Designing a nanobody against intraflagellar transport 80

The starting design is a 123-residue nanobody that sits with all three of its binding loops, CDR1, CDR2 and CDR3, against a surface of loops and strands on intraflagellar transport 80. All structures and binding effects described here come from computation, not from measurement.

The target sequence, which may be one domain of the protein: MRLKISLLKEPKHQELVSCVGWTNAEELYSCSDDHQIVRWNLLTSETSQIVKLSDDIYPIDLHWFPKSLGTRKQTQAESFVLTSSDGKFHLISKLGRVEKSVEAHCGAVLAGRWNYEGTALVTVGEDGQVKIWSKTGMLRSTLAQQGIPVYSVAWDPDSEKVLYTAGKQLIIKPLQPNAKVLQWKAHDGIILKVDWNSVNDLILSAGEDCKYKVWDSYGRLLYNSQPHEHPITSVAWAPDGELFAVGSFHTLRLCDKTGVS

The starting nanobody: QVQLQESGGGLVQPGGSLRLSCAASGFPFRLSALNWVRQAPGEGREWVSSIGISESWTYYADSVKGRFTIARDNVKNTLYLLMDSLKSDDTAVYYCARSLGFSPRDLSDYDSWGQGTQVTVSS

This is the structural model for those sequences.
Amino acid sequence: MRLKISLLKEPKHQELVSCVGWTNAEELYSCSDDHQIVRWNLLTSETSQIVKLSDDIYPIDLHWFPKSLGTRKQTQAESFVLTSSDGKFHLISKLGRVEKSVEAHCGAVLAGRWNYEGTALVTVGEDGQVKIWSKTGMLRSTLAQQGIPVYSVAWDPDSEKVLYTAGKQLIIKPLQPNAKVLQWKAHDGIILKVDWNSVNDLILSAGEDCKYKVWDSYGRLLYNSQPHEHPITSVAWAPDGELFAVGSFHTLRLCDKTGVS
Amino acid sequence: QVQLQESGGGLVQPGGSLRLSCAASGFPFRLSALNWVRQAPGEGREWVSSIGISESWTYYADSVKGRFTIARDNVKNTLYLLMDSLKSDDTAVYYCARSLGFSPRDLSDYDSWGQGTQVTVSS
């Protein structure tokens, strides 16, 4: 089934869109420097402002806390992590209440991701560090230290490995010490965003070469897009792994899991 | 394609002020650390100032600290250098540049450079 692509962002955000993601199979969110988080209903084409953030928070990335194991129903996410340029991440309720703020990185916190089970959070930053946190925001370990910013991060489906960016390369590093690290050149420009879906076990990457790419869990290329007009700053799988969203400056695009849009 | 274009240079008297601008395109400006570097006649390039992704993370060479101010405008994708109390030693071509690393003094980590703008402080 092909979804109609439309301009979803122009009247809802007054500043640059910094992140895009899914709350469920039929609903997207976006955030920007205008201190707003906007929900997009794909069935009705309606939008709503979820959260108005304080003026001193400049969001970079947002990730919803996953639903607890043992529930079969698809439900809306109840809380999320928000990363900001001031070196902190924030644990925020769905109503916008900041439950906790954590000093996480020197420089901007560029991405944060809950593992599939909701037992751990990984953050990455301008300082080149990859850090693992408990679900309550307590530091567990520093998984990696790069000499360059780490722009994006994702968990594997089993929460045993972390995928993260290093310039033009992707790295998959297991949590187990001394386990084998997978690393390859994925793009011809700086990689800005990755996502690893737990249902389809596929990896998205996108960046400054104006392309998005789909990989398997072994780093084998499955789809290579044509260059877009602008750098791609955001990608996200739908939770069921059948669709993904691609964001670039003022535009959003929906694609099926094969990369066709 | 990364593009950086400086402007605002010129001739100024000692003690005077200038504001340099750097218009940027072809990359997510908001997510980049940005730098000013200068090159005096017959000398190597000298790091001047840096600004992180957050506007509150600013760094200055000792030779310009207290006189120069770096700023960014993420809406206009423009980097600024406000130069006050200019001295003859400040005469140089000024470049804006993007670095891939967090060490601003290591110019080998810089991947993109502007064409430069001339600043001349006449005695």

Residues are numbered sequentially along each chain, not by an antibody scheme. In the nanobody's CDR1, P28 rests against target L192 and E208, R30 forms a salt bridge with target D33, and the backbone of L31 hydrogen-bonds to target Y151. In CDR2, I53 meets target A108 and E126, S54 meets target S85, and W57 covers target C106 and G107. In CDR3, R98 pairs with target E208, L100 leans on target I190, and F102 lies against target E126. Every replacement below is made in the nanobody, on the current lead, which at first is this design.

1. What happens when L100D puts an aspartate in place of the leucine that leans on target I190? The mutant is predicted to bind far more weakly, and the starting design stays. No reliable bound arrangement emerges. A likely reason is that a short, charged side chain gives up the hydrophobic contact and is costly to strip of water beside an isoleucine.

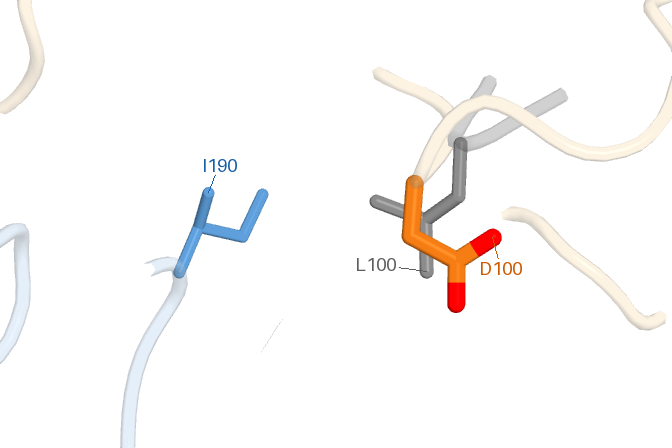
L100D beside target I190, with the old side chain in gray, the new one in orange and the target in blue. These views use one predicted model apiece and draw its polar contacts as dashes; the text counts only contacts that most of the models share.

2. W57 covers target C106 and G107, so how does the smaller ring of W57Y fare? The replacement is predicted to be harmless but brings no clear gain, and it is not kept. Tyrosine stays against target G107 and hydrogen-bonds to its backbone, while the contact with target C106 goes. The new bond may roughly pay for the lost surface.

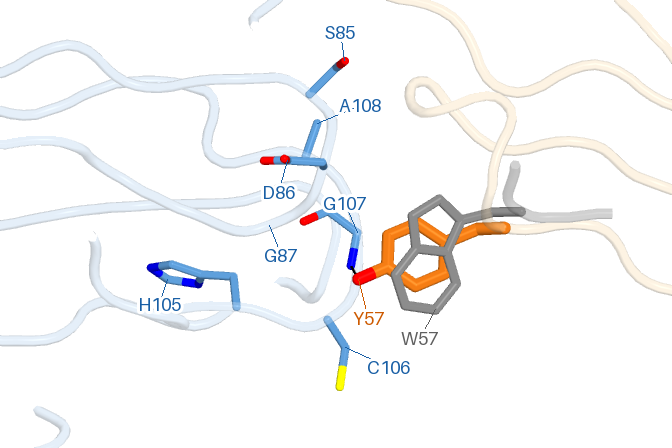
W57Y among target residues including D86, C106, G107 and A108.

3. What does P28L do where proline rests against target L192 and E208? This mutant is predicted to bind more tightly and becomes the current lead. Leucine keeps the contact with target L192 and meets target T233 in place of E208. Its longer nonpolar side chain probably fits better against these two strand residues, both of which offer methyl groups.

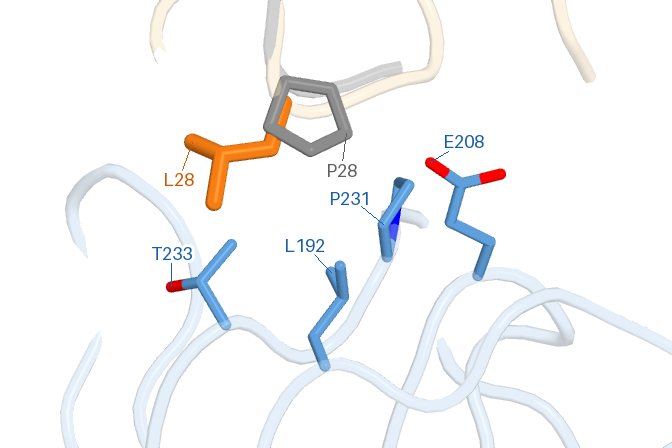
P28L with target L192, E208, P231 and T233.

4. F27 only grazes target E208, P231 and F249, and S32 just reaches target Y151. What follows from making F27L and S32G together? The pair is predicted to be very damaging and is dropped. The model cannot place the mutant with confidence. Losing the aromatic ring or adding a flexible glycine could unsettle CDR1, but the two effects cannot be separated here.

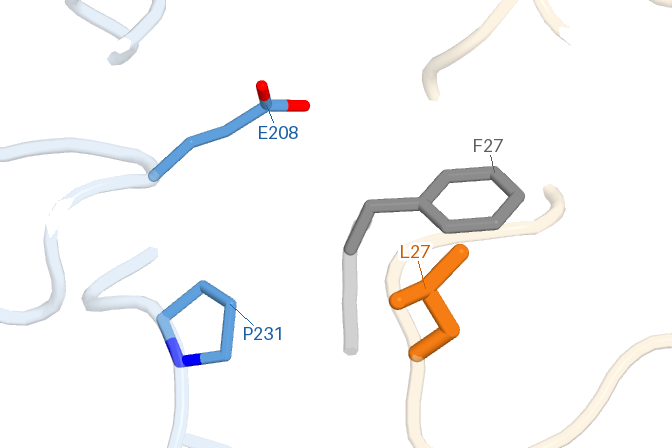
F27L near target E208 and P231.

5. How about G26L with F27R, where the glycine lightly brushes target P231 and the phenylalanine skims target E208, P231 and F249? The result is expected to be a much weaker binder, so the current lead stands. No dependable complex is found. Arginine could in principle pair with target E208, but the loop may need the ring at 27, the backbone freedom of glycine at 26, or both.

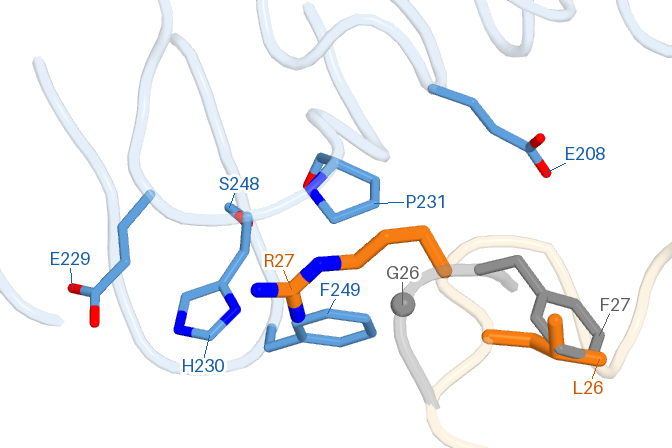
G26L and F27R laid onto the earlier design's pose, near target E208, P231 and F249.

6. In the current lead, R30 lies against target L16 and S18. What is the effect of R30P? It underperforms badly in silico and is set aside, with no convincing bound structure. Proline removes the long side chain, restricts the backbone and lacks an amide hydrogen, and any of these could disturb how CDR1 meets the target.

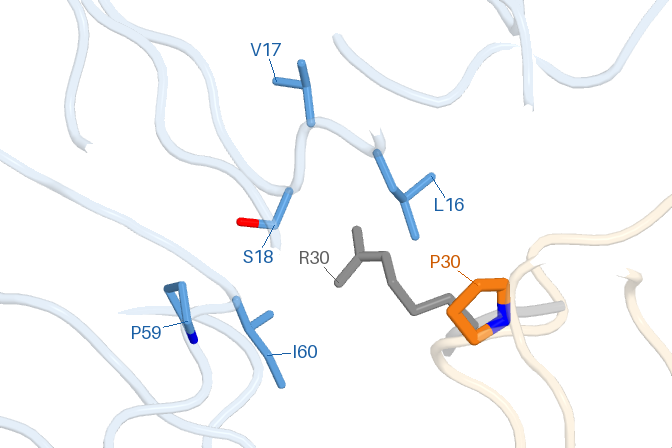
R30P with target L16, V17, S18, P59 and I60.

7. I53 touches target A108 and E126 and makes a backbone hydrogen bond to the latter, while R98 forms a salt bridge with target E208. What do I53Y and R98H do together? Predicted binding is about unchanged, and neither is carried forward. Tyrosine keeps the backbone bond and now lies against target L110 and Y151, whereas histidine finds no lasting partner. The nanobody shifts: L28 gains target L16 and S18, and L31 gains target S18, but R30 leaves target L16, F102 leaves target E126, and L31 loses its bond to target Y151. Gains and losses seem to cancel.

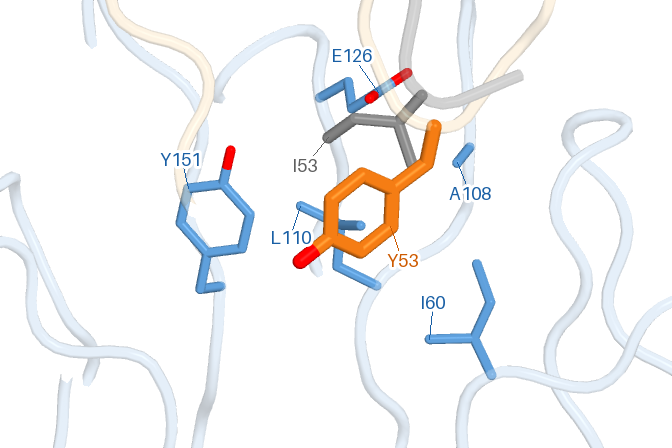
I53Y with target I60, A108, L110, E126 and Y151.

8. What if I53Y, at that same contact with target A108 and E126, is paired with G101R, at a glycine on the fringe of target G147 and I148? This mutant is predicted to bind much more weakly and is discarded. Its position on the target is left uncertain. Since tyrosine is tolerated in the previous pairing, suspicion falls on the arginine, which may crowd the target or distort CDR3, although it is not tested alone.

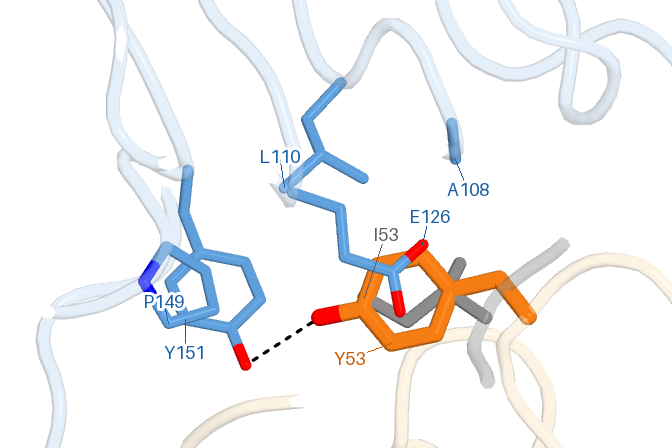
I53Y with target A108, L110, E126, P149 and Y151.

9. L31 sits against target I60 in the current lead, with its backbone bonded to target Y151. How does the site respond to L31F? The replacement is predicted to be harmful, and leucine stays. Phenylalanine preserves both interactions, but over in CDR3, F102 loses a contact with target D127. The bulkier ring may nudge the nanobody enough to loosen its fit elsewhere.

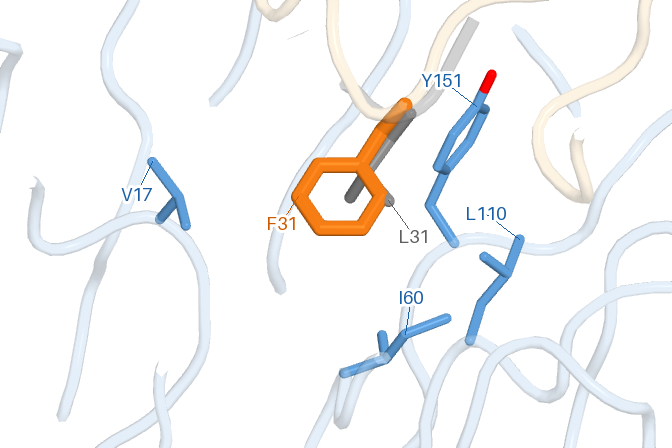
L31F with target V17, I60, L110 and Y151.

10. What does I53M alone do to the contact with target A108 and E126? The mutant is expected to be a weaker binder and is not kept. Methionine retains both partners and the backbone hydrogen bond, and it also reaches target L110, P149 and Y151, so the contacts do not explain the loss. One possibility is that fixing this flexible side chain in place costs more than the extra surface returns.

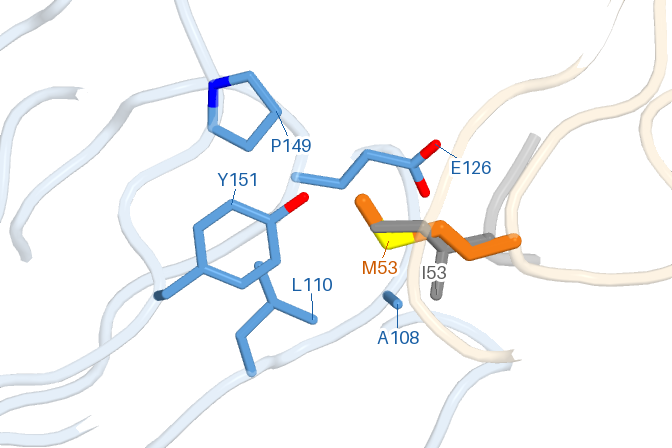
I53M with target A108, L110, E126, P149 and Y151.

11. Back at the leucine that leans on target I190, what difference does L100I make? It is predicted to be tolerated, with about the same binding, and the current lead is unchanged. Isoleucine makes only glancing contact with target I148, P149 and I190, and R30 slips off target L16. Set beside L100D, this suggests that nonpolar character matters more here than exact shape.

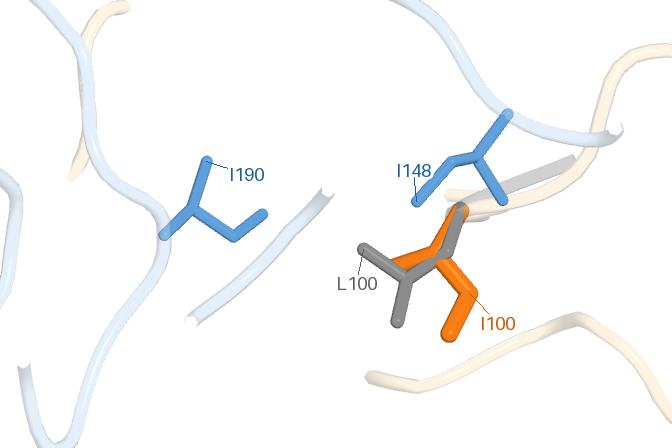
L100I beside target I148 and I190.

12. How does the same swap fare as L31I, where leucine meets target I60 and bonds through its backbone to target Y151? Here it is predicted to be severely damaging and is rejected. No trustworthy pose remains. Isoleucine branches next to the backbone, which may disturb the loop or that hydrogen bond. Together with L31F, this points to a position that is particular about shape.

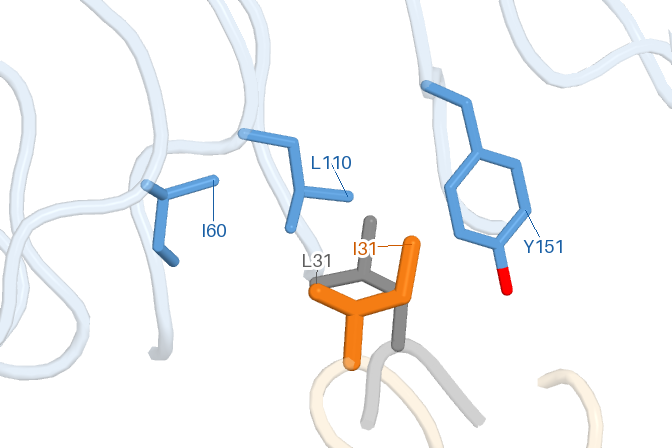
L31I with target I60, L110 and Y151.

13. Neither E55 in CDR2 nor D109 in CDR3 holds a steady contact with the target. What comes of E55S with D109N? The mutant outperforms the current lead in silico, and both replacements are carried forward. The new residues make no steady contact either, so direct interactions offer no explanation. Each replacement removes a negative charge, which may ease repulsion from a site containing target D86, E126, D127 and E208. Which of the two matters more is unknown.

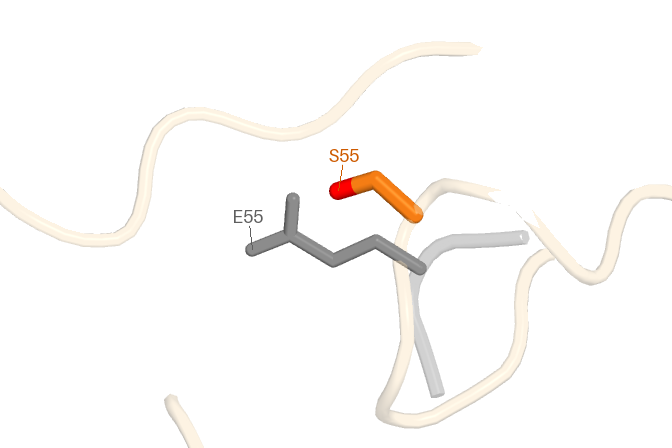
E55S, with no target residue close enough to be drawn.

14. G52 sits just within reach of target E126. What happens when G52K gives it a long, positive side chain? The replacement is predicted to be advantageous, and this mutant takes over as the current lead. Lysine settles against target E126. Added contact and attraction between opposite charges are plausible reasons, though no salt bridge is evident.

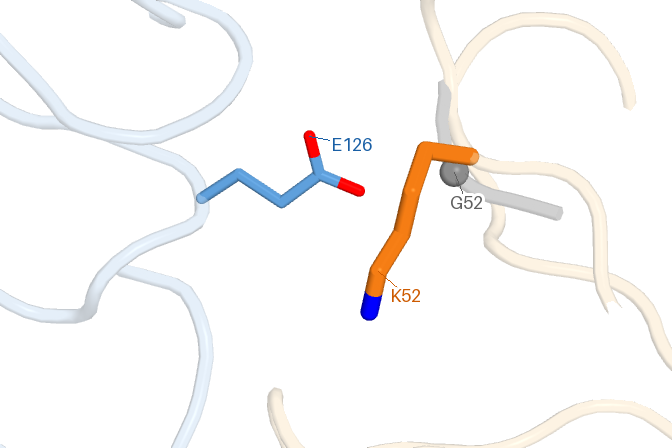
G52K beside target E126.

15. With K52 against target E126 and R98 salt-bridged to target E208, what do K52E and R98Y bring? The mutant is predicted to bind far more weakly, and both old residues stay. The model settles on no credible complex. One replacement sets a negative charge beside a target glutamate and the other removes a salt bridge, so poorer charge matching is a likely cause, though the blame cannot be divided.

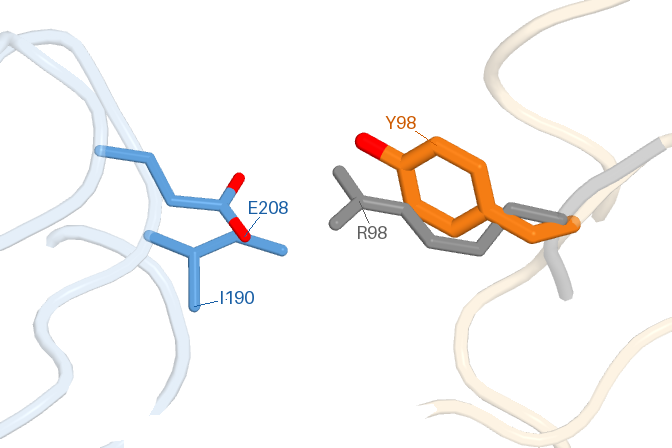
R98Y laid onto the earlier design's pose, with target I190 and E208.

16. What does F27T do by itself, at the ring that skims target E208, P231 and F249? It is predicted to be very harmful and is not adopted. The nanobody can no longer be placed reliably. This time the loss belongs to position 27 alone, and such light contacts hardly account for it. The ring may instead support the shape of CDR1, which would also fit the mutants carrying leucine or arginine there.

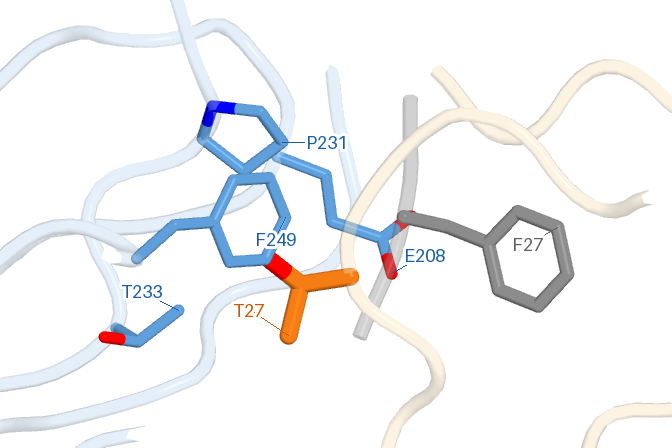
F27T laid onto the earlier design's pose, with target E208, P231, T233 and F249.

The best design overall is the mutant from trial 14, which carries P28L, G52K, E55S and D109N. It is expected to be a much stronger binder than the starting design, and its interface is modelled with confidence.

Its sequence: QVQLQESGGGLVQPGGSLRLSCAASGFLFRLSALNWVRQAPGEGREWVSSIKISSSWTYYADSVKGRFTIARDNVKNTLYLLMDSLKSDDTAVYYCARSLGFSPRDLSNYDSWGQGTQVTVSS

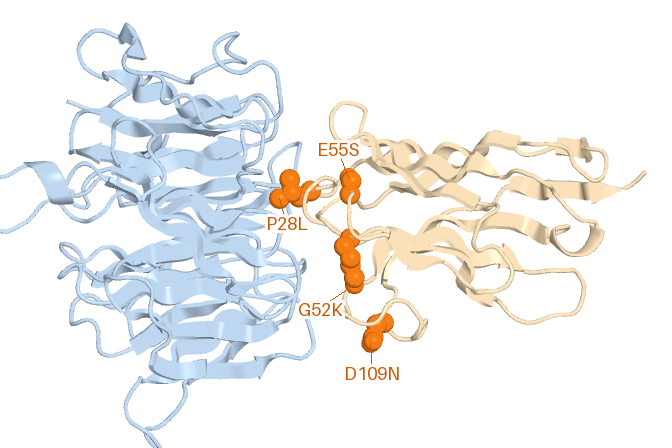
The whole final complex, with the target in pale blue, the nanobody in pale orange and the side chains that differ from the start as orange spheres.

Against this target, the predictions favor well-fitted nonpolar side chains across all three loops: L28 against target L192 and T233, L31 against target I60 with its backbone bonded to target Y151, I53 against target A108 and E126, and leucine or isoleucine at 100 by target I190. Aromatic rings extend the interface, with tryptophan or tyrosine at 57 over target G107 and the untested F102 against target E126 and D127. Phenylalanine is favored at 27 despite its light contact.

The predictions also favor a less negative binder, with K52 beside target E126 and neutral residues at 55 and 109, taken as a pair. R98 supplies a salt bridge to target E208, although one shifted mutant manages without it. The replacements to avoid are aspartate at 100, proline at 30, threonine at 27, phenylalanine or isoleucine at 31, and methionine at 53. Glutamate at 52 and large side chains in place of G26 or G101 are suspect too, but only on the evidence of paired replacements.